# Mutational analysis of a minibinder against a TIR domain-containing protein

The target was a TIR domain-containing protein from an Armatimonadota bacterium.

Target sequence: MAFITYNQLTRKVPNLLQQSTLRKSAETSQGKTVFLSHSTKDHEYVPGVIQLFSECDASTYVDDGDKRLPASPSHTTADILKRTIKQCPRFVVLVSPNSHSSHWIPWELGLADAYKTVAPVAILPIGPTSNEEAWAKTEYLGLYPRIVSVLDNLTYKYYVYDPRKGEIRWTLASWLKSEVS

Starting binder sequence: HLLSLAEVRRERDRIVRSFARNGDFGMSPDEFFLVYRSAAAHSPEIARAFLRSLARAGLEFERRNQ

The two are predicted to dock like this:
């Protein structure tokens, strides 16, 4: 298993109109399967993530974690954030080498854990390569499930690794659709 | 060098208090991650409890500043 690469994500949505459509679809939280939180630094990879979840028949709400406490104006109040995390059956944090140390990550992971426990919460680590050494730099990978890729006969397949069990436990599609624990 | 459990608890409480009051951890990212890694090294549950305490502190800060 490996990091999902920047290239894997950008190749999923090469057309700018498609990117814009995907971003627009993710602006509202009602009825969405996944709460996706990301850094502004990873903005260009977000359409690829939305598309990835859509290929699993899961809809996405997107929120920029850098726009929260305390350094930036936020359009999301604490009550809205709490309600939205509860409404979406899954919570995913998108992290990269440039964003994994962002100060809001431990706060939002703690909030998601409080409402969902561990199994419905995942880290989505991305990077320029699939190198496992970049993997070790993401501080939270020992606590929460993580979304990983496997190259199988020229096609990427996506899974969720559970560190509590030390193994891949789900396909991404099954993790998004089934009750998990 | 990882912190002892007593040091983790003391630093956690200081960080949580700072976050509730000021919306920041009151320390550098490297200092924060030493506390976090030390918590996790003692057990995953101690680290998760720390993160959940940060969640409550962040919600308190937001509520006070709306």
């Amino acid at each position: 298993m490996a990091f999902i690469t920047y290239n894997q994500l950008t190749r999923k949505v090469p057309n700018l109109l498609q990117q814009s459509t995907l971003r627009k679809s993710a602006e509202t939280s009602q009825g969405k399967t996944v709460f996706l939180s990301h850094s502004t630094k990873d903005h260009e990879y977000v359409p690829g993530v939305i598309q990835l979840f859509s290929e699993c028949d899961a809809s996405t709400y997107v929120d920029d974690g850098d726009k929260r406490l305390p350094a930036s104006p936020s359009h999301t109040t604490a009550d809205i954030l709490k309600r939205t995390i509860k409404q979406c059956p899954r919570f995913v944090v998108l992290v990269s080498p440039n964003s994994h140390s962002s100060h809001w990550i431990p706060w939002e992971l703690g909030l998601a854990d409080a409402y969902k426990t561990v199994a419905p919460v995942a880290i989505l680590p991305i990077g320029p390569t699939s190198n496992e050494e970049a993997w070790a730099k993401t501080e939270y990978l020992g606590l929460y499930p993580r979304i990983v890729s496997v190259l199988d006969n020229l096609t990427y397949k996506y899974y969720v690794y559970d560190p509590r069990k030390g193994e891949i436990r789900w396909t991404l599609a099954s993790w998004l659709k089934s009750e998990v624990s | 060098h990882l912190l002892s459990l007593a040091e983790v608890r003391r630093e956690r409480d200081r960080i949580v208090r700072s976050f509730a009051r000021n919306g920041d951890f009151g320390m550098s990212p490297d200092e924060f991650f030493l506390v976090y890694r030390s918590a996790a090294a003692h057990s995953p549950e101690i680290a998760r409890a720390f993160l959940r305490s940060l969640a409550r502190a962040g919600l308190e800060f937001e509520r006070r500043n709306q």

All structures and binding effects reported here were predicted by computation, not measured in a laboratory.

## 1. F25Y + A55G

Binder loop residue Phe25 packed against target His103 and Pro106, and Ala55, in helix 3, against target Gly110 and Leu111. Relative to the starting design, predicted binding was stronger, and this variant became the incumbent. Tyr25 kept both contacts and added a hydrogen bond to the His103 backbone, while Gly55 only grazed the target. The added hydroxyl, a closer approach of the helix, or both may have helped.

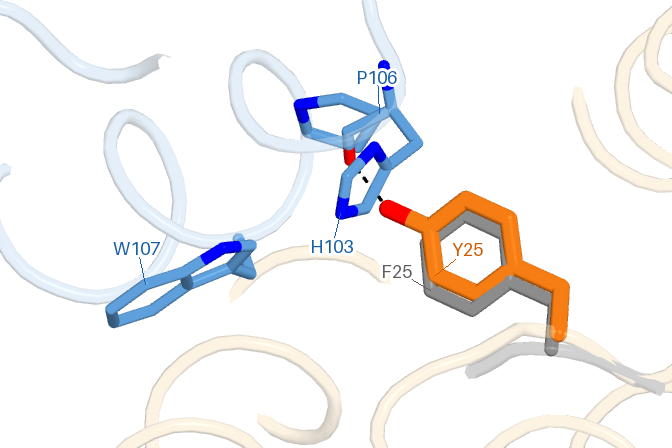
F25Y near target His103, Pro106 and Trp107, with the old side chain gray, the new one orange and target residues blue. The close-ups each come from a single predicted structure, whose polar contacts are dashed; the text counts only contacts that most of the models share.

## 2. Y36N + L54I + G58N

Tyr36, in helix 2, contacted target Glu139, Tyr140 and Leu143; in helix 3, Leu54 packed against target Trp107 and Gly58 brushed it. With these mutations, the modelled binder held the target far less tightly. The pose shifted, both asparagines made only marginal contact, and Ile54 had no steady partner. Lost nonpolar packing on both helices was a plausible cause.

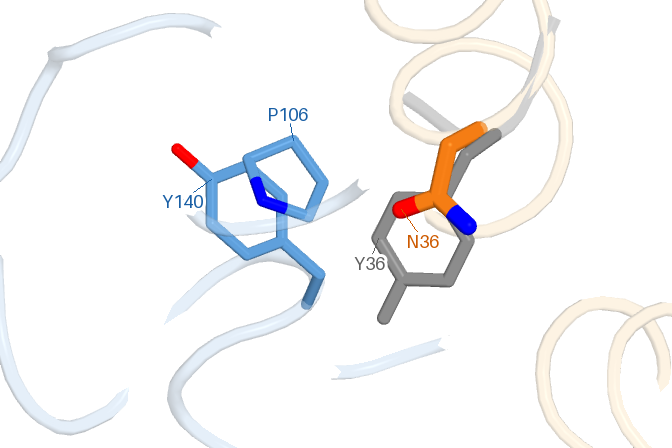
Y36N near target Pro106 and Tyr140, with the old binder superposed on the new pose.

## 3. F19W + A47P

Phe19, in helix 1, rested on target Trp107, and Ala47, in helix 3, on target Leu143. The pair was predicted to compromise binding. Trp19 additionally reached target Leu69 and His103, and Pro47 kept its contact, but binder Tyr36 lost its hydrogen bond to the target Glu139 backbone. Proline, lacking an amide hydrogen, may have strained its helix.

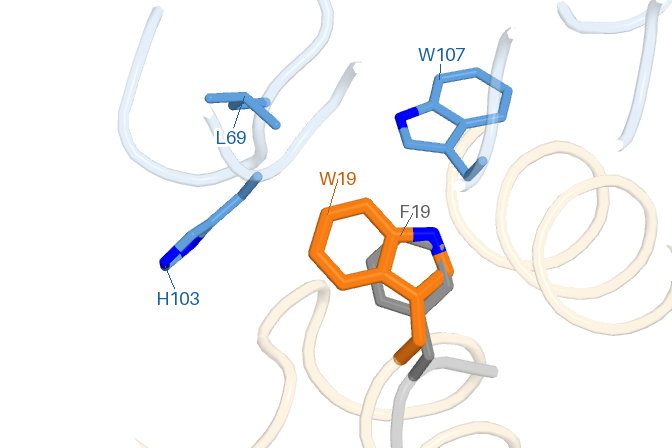
F19W near target Leu69, His103 and Trp107.

## 4. R21E + Y36L + E62M

Arg21, in helix 1, had no steady target contact. Tyr36 packed against target Glu139, Tyr140 and Leu143, also hydrogen-bonding to the Glu139 backbone, and Glu62, in helix 3, touched target Arg68. The mutations made predicted binding stronger, giving a new incumbent.

Glu21 remained off the interface and Leu36 kept only Glu139, while Met62 contacted target Arg68, Ala78 and Leu81. Binder Phe33, Arg48 and Leu59 gained packing on target Pro106, Tyr144 and Lys82, respectively. Flexible, nonpolar methionine probably suited its partly hydrophobic site, although no mutation was tested alone.

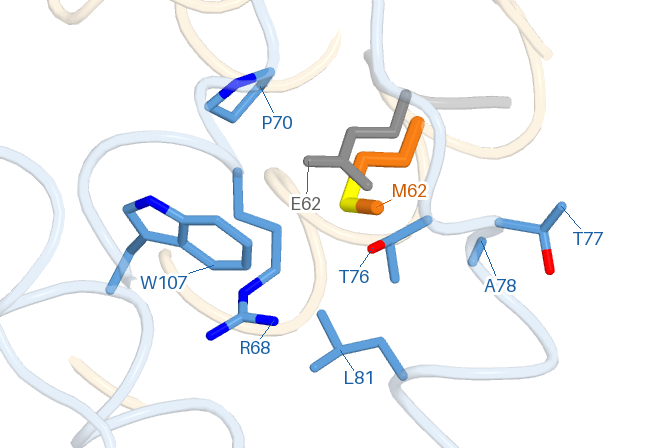
E62M near target Arg68, Ala78 and Leu81.

## 5. L36G + F61R

Leu36 packed against target Glu139, and Phe61, in helix 3, against target loop residues Pro70 and Ala71. The mutations were expected to weaken binding greatly. Neither new residue held a steady contact, and binder Phe33, Arg37 and Arg48 also lost interactions. Glycine offered no side chain for packing, and charged arginine probably suited the nonpolar loop residues poorly.

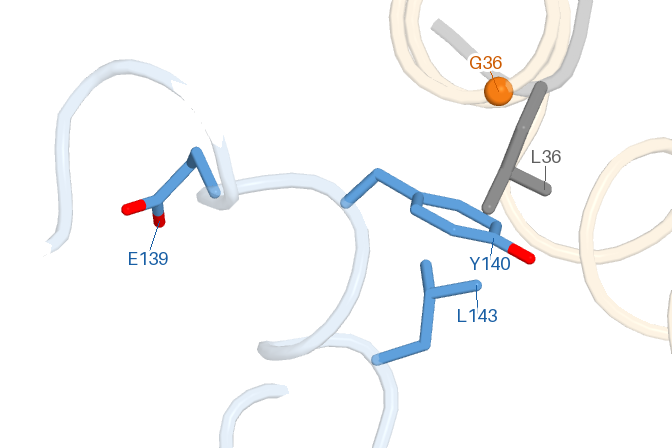
L36G near target Glu139, Tyr140 and Leu143.

## 6. F32L + R52V + Q66M

Phe32, in helix 2, packed against target Pro106, and Arg52, in helix 3, formed a salt bridge with target Asp113. Terminal Gln66 touched target Thr77 and hydrogen-bonded to the Ala78 backbone. Against the incumbent, computed binding was weaker. Leu32 only skimmed Pro106, Val52 kept its packing without the salt bridge, and Met66 moved to target Ser74. Reduced packing or either lost polar interaction could have been responsible.

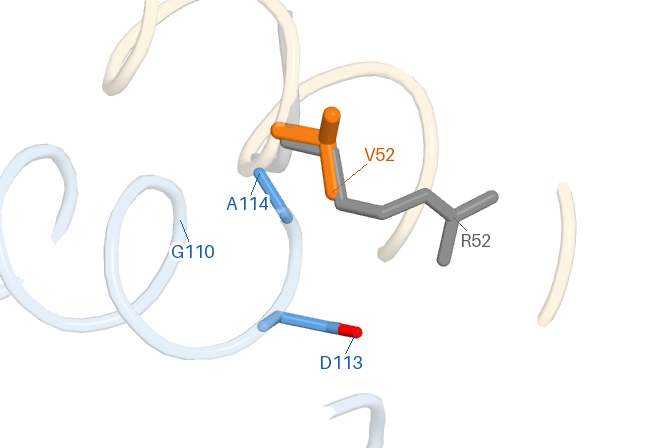
R52V near target Gly110, Asp113 and Ala114.

## 7. A40R + M62L + R63E

Ala40, in helix 2, grazed target Leu143, and Met62 contacted target Arg68, Ala78 and Leu81. Arg63, in helix 3, paired with target Asp79 but lay near the like-charged Lys82. With these mutations, the modelled binder held the target about as tightly, and the incumbent was retained. Arg40 hydrogen-bonded to the target Glu139 backbone, Leu62 packed against target Leu69 and Ala78, and Glu63 traded the salt bridge for a like-charge approach to Asp79. Gains and losses may have cancelled.

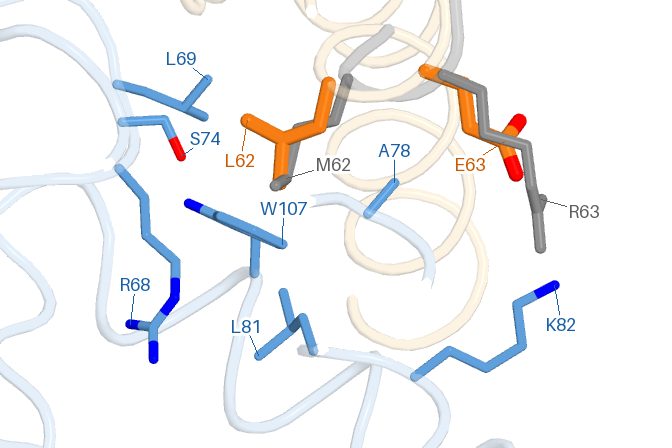
M62L + R63E near target Arg68, Leu69, Ala78, Leu81 and Lys82.

## 8. R37Y + L51W + L54Q

Arg37, in helix 2, formed a salt bridge with target Glu139. In helix 3, Leu51 packed against target Pro106 and Tyr144, and Leu54 against Trp107. The combination was predicted to compromise binding severely. No reliable pose emerged, so new contacts could not be assigned. Tryptophan may have crowded the interface, while the other mutations removed a charge pair and a hydrophobic side chain.

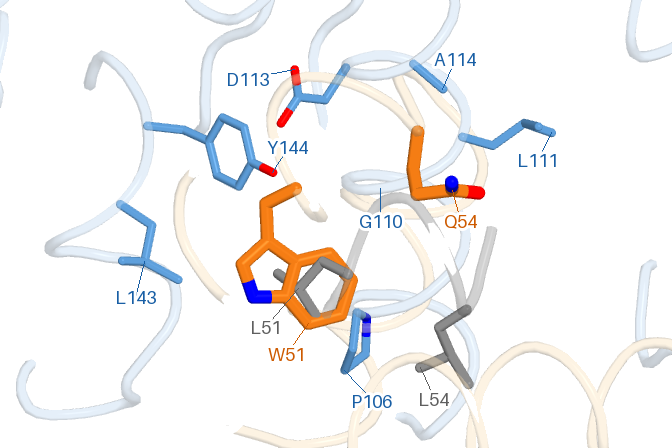
L51W + L54Q near target Pro106, Gly110 and Tyr144, with the variant superposed on the earlier design's pose.

## 9. L36V + G55L

Leu36 contacted target Glu139, and Gly55 lay lightly against target Trp107, Gly110 and Leu111. The mutations made predicted binding much weaker. Val36 only brushed target Leu143. Leu55 packed against Trp107 and Leu111 and formed a backbone hydrogen bond to Trp107, but binder Leu54 and Leu59 lost packing. Bulk at position 55 may have displaced these neighbors.

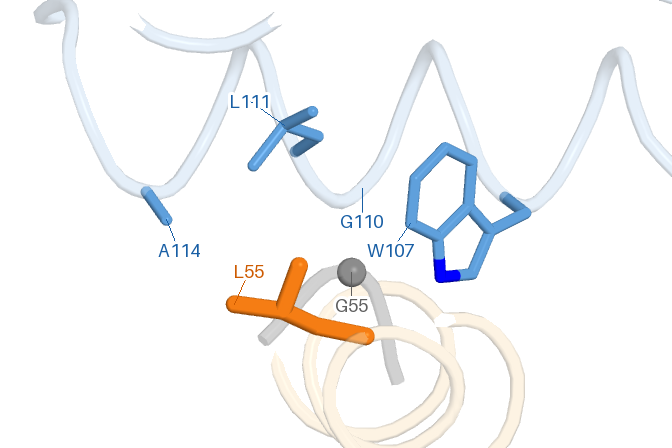
G55L near target Trp107, Gly110 and Leu111.

## 10. L51S + R52L + G55V

Leu51 packed against target Pro106 and Tyr144, Arg52 paired with target Asp113, and Gly55 faced target Gly110. The mutations were expected to weaken binding sharply. The variant could not be placed with confidence. Helix 3 had given up a hydrophobic anchor and a charge while gaining a branched side chain close to the target, any of which might have mattered.

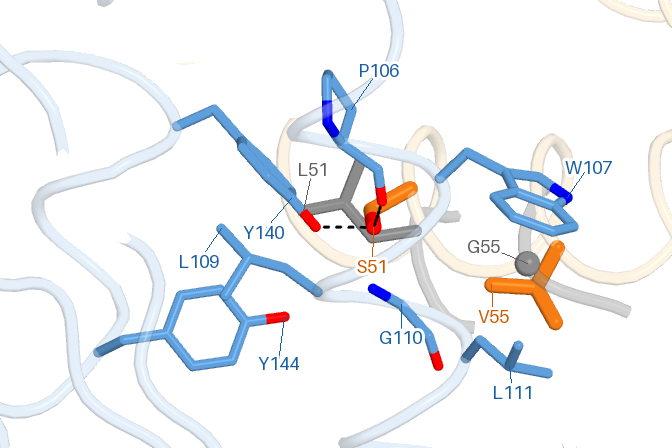
L51S + G55V near target Pro106, Trp107, Gly110 and Tyr144.

## 11. F19M + F33H + G55I

Phe19 contacted target Pro70 and Trp107, Phe33 in helix 2 contacted target Pro106 and Tyr140, and Gly55 grazed the surface around target Gly110. Compared with the incumbent, predicted binding was far weaker. Met19 lost Trp107, although His33 hydrogen-bonded to target Glu139 and the Ser102 backbone. Ile55 gained packing while binder Arg52, Leu54 and Leu59 each lost some, again suggesting crowding at position 55.

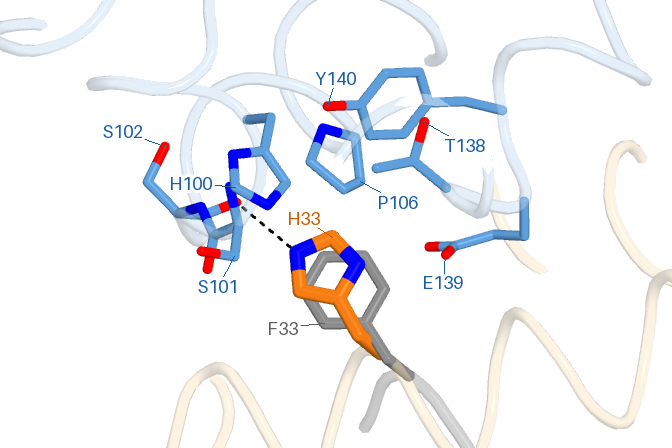
F33H near target Ser102, Pro106, Glu139 and Tyr140.

## 12. F19Y + Y25N + A47Y

Phe19 packed against target Pro70 and Trp107, Tyr25 packed and hydrogen-bonded at target His103, and Ala47 touched target Leu143. With these mutations, the binder was predicted to bind much less tightly. Tyr19 took over hydrogen bonding to the His103 backbone but lost its packing, and Asn25 disengaged. Tyr47 hydrogen-bonded to the target Tyr140 backbone, while binder Arg48 exchanged two interactions for a salt bridge to target Asp113. The new polar bonds apparently did not offset the lost aromatic packing.

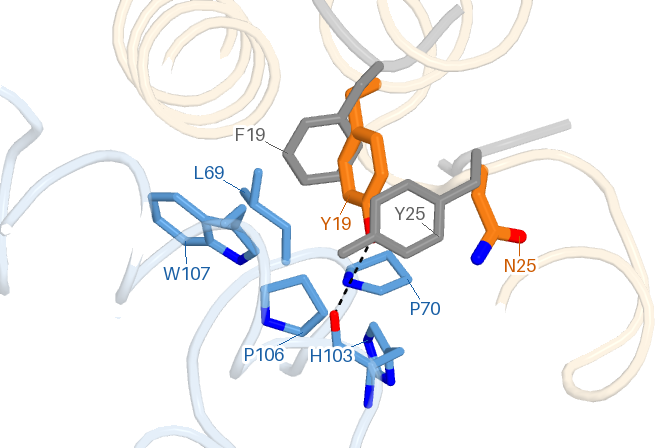
F19Y + Y25N near target Pro70, His103 and Trp107.

## 13. L36M + L59N

Leu36 touched target Glu139, and Leu59, in helix 3, nestled among target Ala78, Lys82, Leu111 and Tyr115. The pair was predicted to impair binding substantially. Met36 shifted to target Tyr140, Asn59 retained only Leu111, and binder Leu54 lost target Trp107. Polar asparagine was probably a poor match for a site lined largely with nonpolar groups.

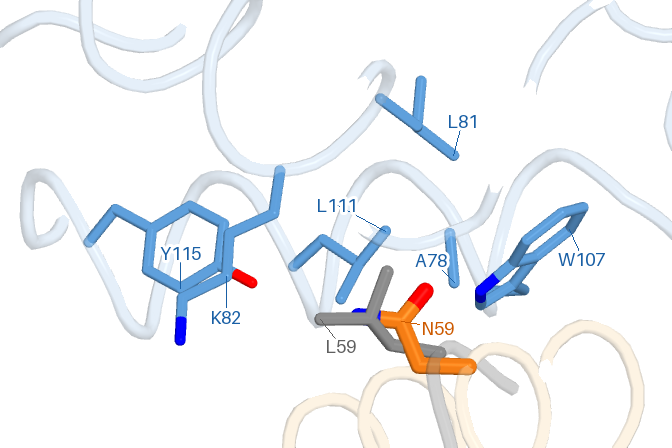
L59N near target Ala78, Lys82, Leu111 and Tyr115.

## 14. R37E + R48Q + L54F

Arg37 paired with target Glu139, and Leu54 packed against target Trp107. Arg48, in helix 3, lay along target Val118, Leu143 and Tyr144 and hydrogen-bonded to the Leu143 backbone. The mutations made computed binding far weaker, with no dependable binding mode. Possible causes included repulsion between binder Glu37 and target Glu139, the shorter reach of glutamine and the bulk of phenylalanine.

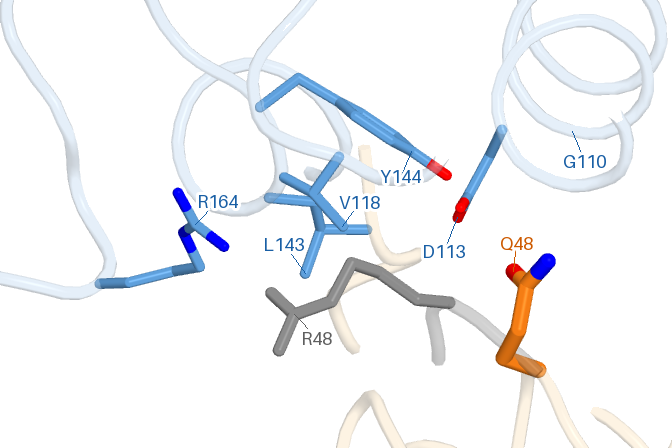
R48Q near target Val118, Leu143 and Tyr144, with the variant superposed on the earlier design's pose.

## 15. L54I + Q66H

Leu54 packed against target Trp107, while Gln66 touched target Thr77 and hydrogen-bonded to the Ala78 backbone. The mutations were expected to weaken binding greatly. Ile54 still reached Trp107, whereas His66 made no lasting contact. The lost hydrogen bond and isoleucine's lower helix propensity may have contributed, but the contacts did not explain the size of the effect.

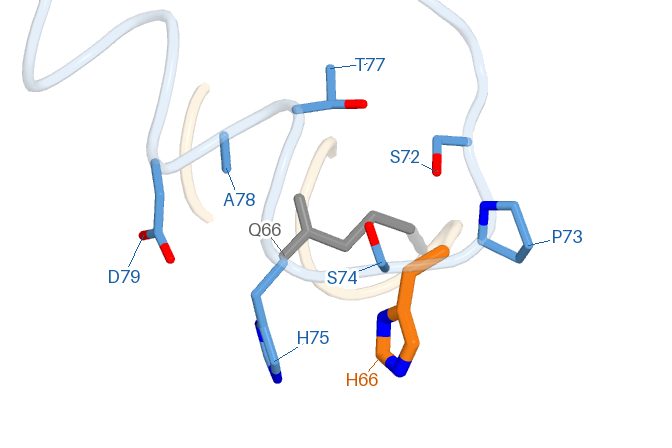
Q66H near target Thr77, Ala78 and Asp79.

## 16. A40G + F61N + R63I

Ala40 brushed target Leu143, Phe61 packed against target Pro70 and Ala71, and Arg63 paired with target Asp79. Relative to the incumbent, predicted binding was much weaker, and no credible pose was found. Removing an aromatic contact and a salt bridge may have unseated the end of helix 3, and glycine may have loosened helix 2.

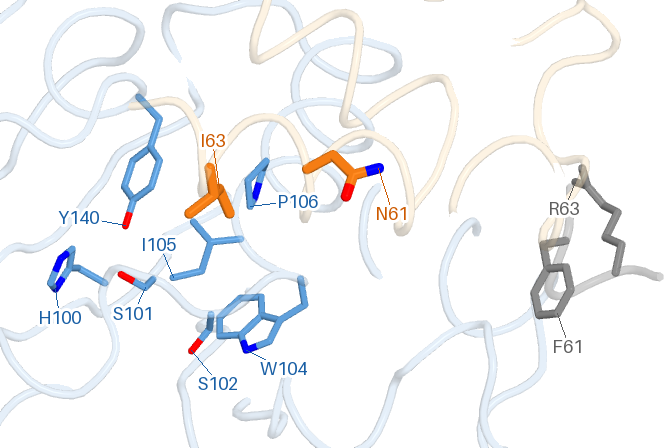
F61N + R63I, with the variant superposed on the earlier design's pose and target residues including His100, Trp104, Pro106 and Tyr140 drawn.

## 17. F32Y + L36E + R52N

Phe32 packed against target Pro106, Leu36 against target Glu139, and Arg52 paired with target Asp113. With these mutations, the modelled binder held the target far less tightly. All three positions kept their packing, but Asn52 lost the salt bridge. Binder Arg48 paired with Asp113 instead, losing its target Tyr144 contact and Leu143 hydrogen bond. Placing Glu36 against the acidic Glu139 was probably also unfavorable.

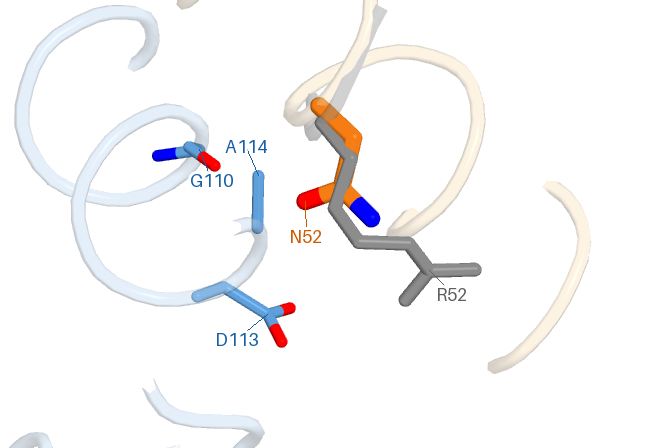
R52N near target Gly110, Asp113 and Ala114.

## Final design and interface preferences

The best design was variant 4, carrying R21E + F25Y + Y36L + A55G + E62M. Its interface was modelled with confidence, and its predicted binding was far stronger than that of the starting design.

Final binder sequence: HLLSLAEVRRERDRIVRSFAENGDYGMSPDEFFLVLRSAAAHSPEIARAFLRSLGRAGLEFMRRNQ

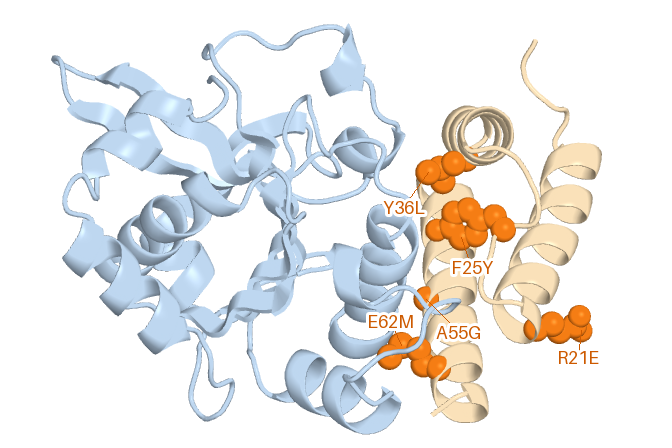
The final complex, with the target pale blue, the binder pale orange and side chains differing from the start shown as orange spheres.

Because mutations were always combined, preferences at single positions remained inferences. The predictions favored a hydrophobic core along binder helix 3: Leu51 on target Pro106 and Tyr144, Leu54 on target Trp107, and Leu59 among target Ala78, Lys82, Leu111 and Tyr115. Between them, position 55 did best as glycine. Binder aromatics surrounded this core, with Phe19 on target Trp107, Phe32 and Phe33 on target Pro106, and Phe61 on target Pro70. Methionine, or possibly leucine, suited position 62, and leucine suited position 36.

The favored polar anchors were binder Tyr25, Arg48 and Gln66, hydrogen-bonded to the target backbone at His103, Leu143 and Ala78, respectively, and binder Arg37 and Arg52, paired with target Glu139 and Asp113. The predictions argued against bulky or branched residues at binder position 55, replacement of Leu54, polar residues at 51, 59 or 61, and acidic residues facing target Glu139.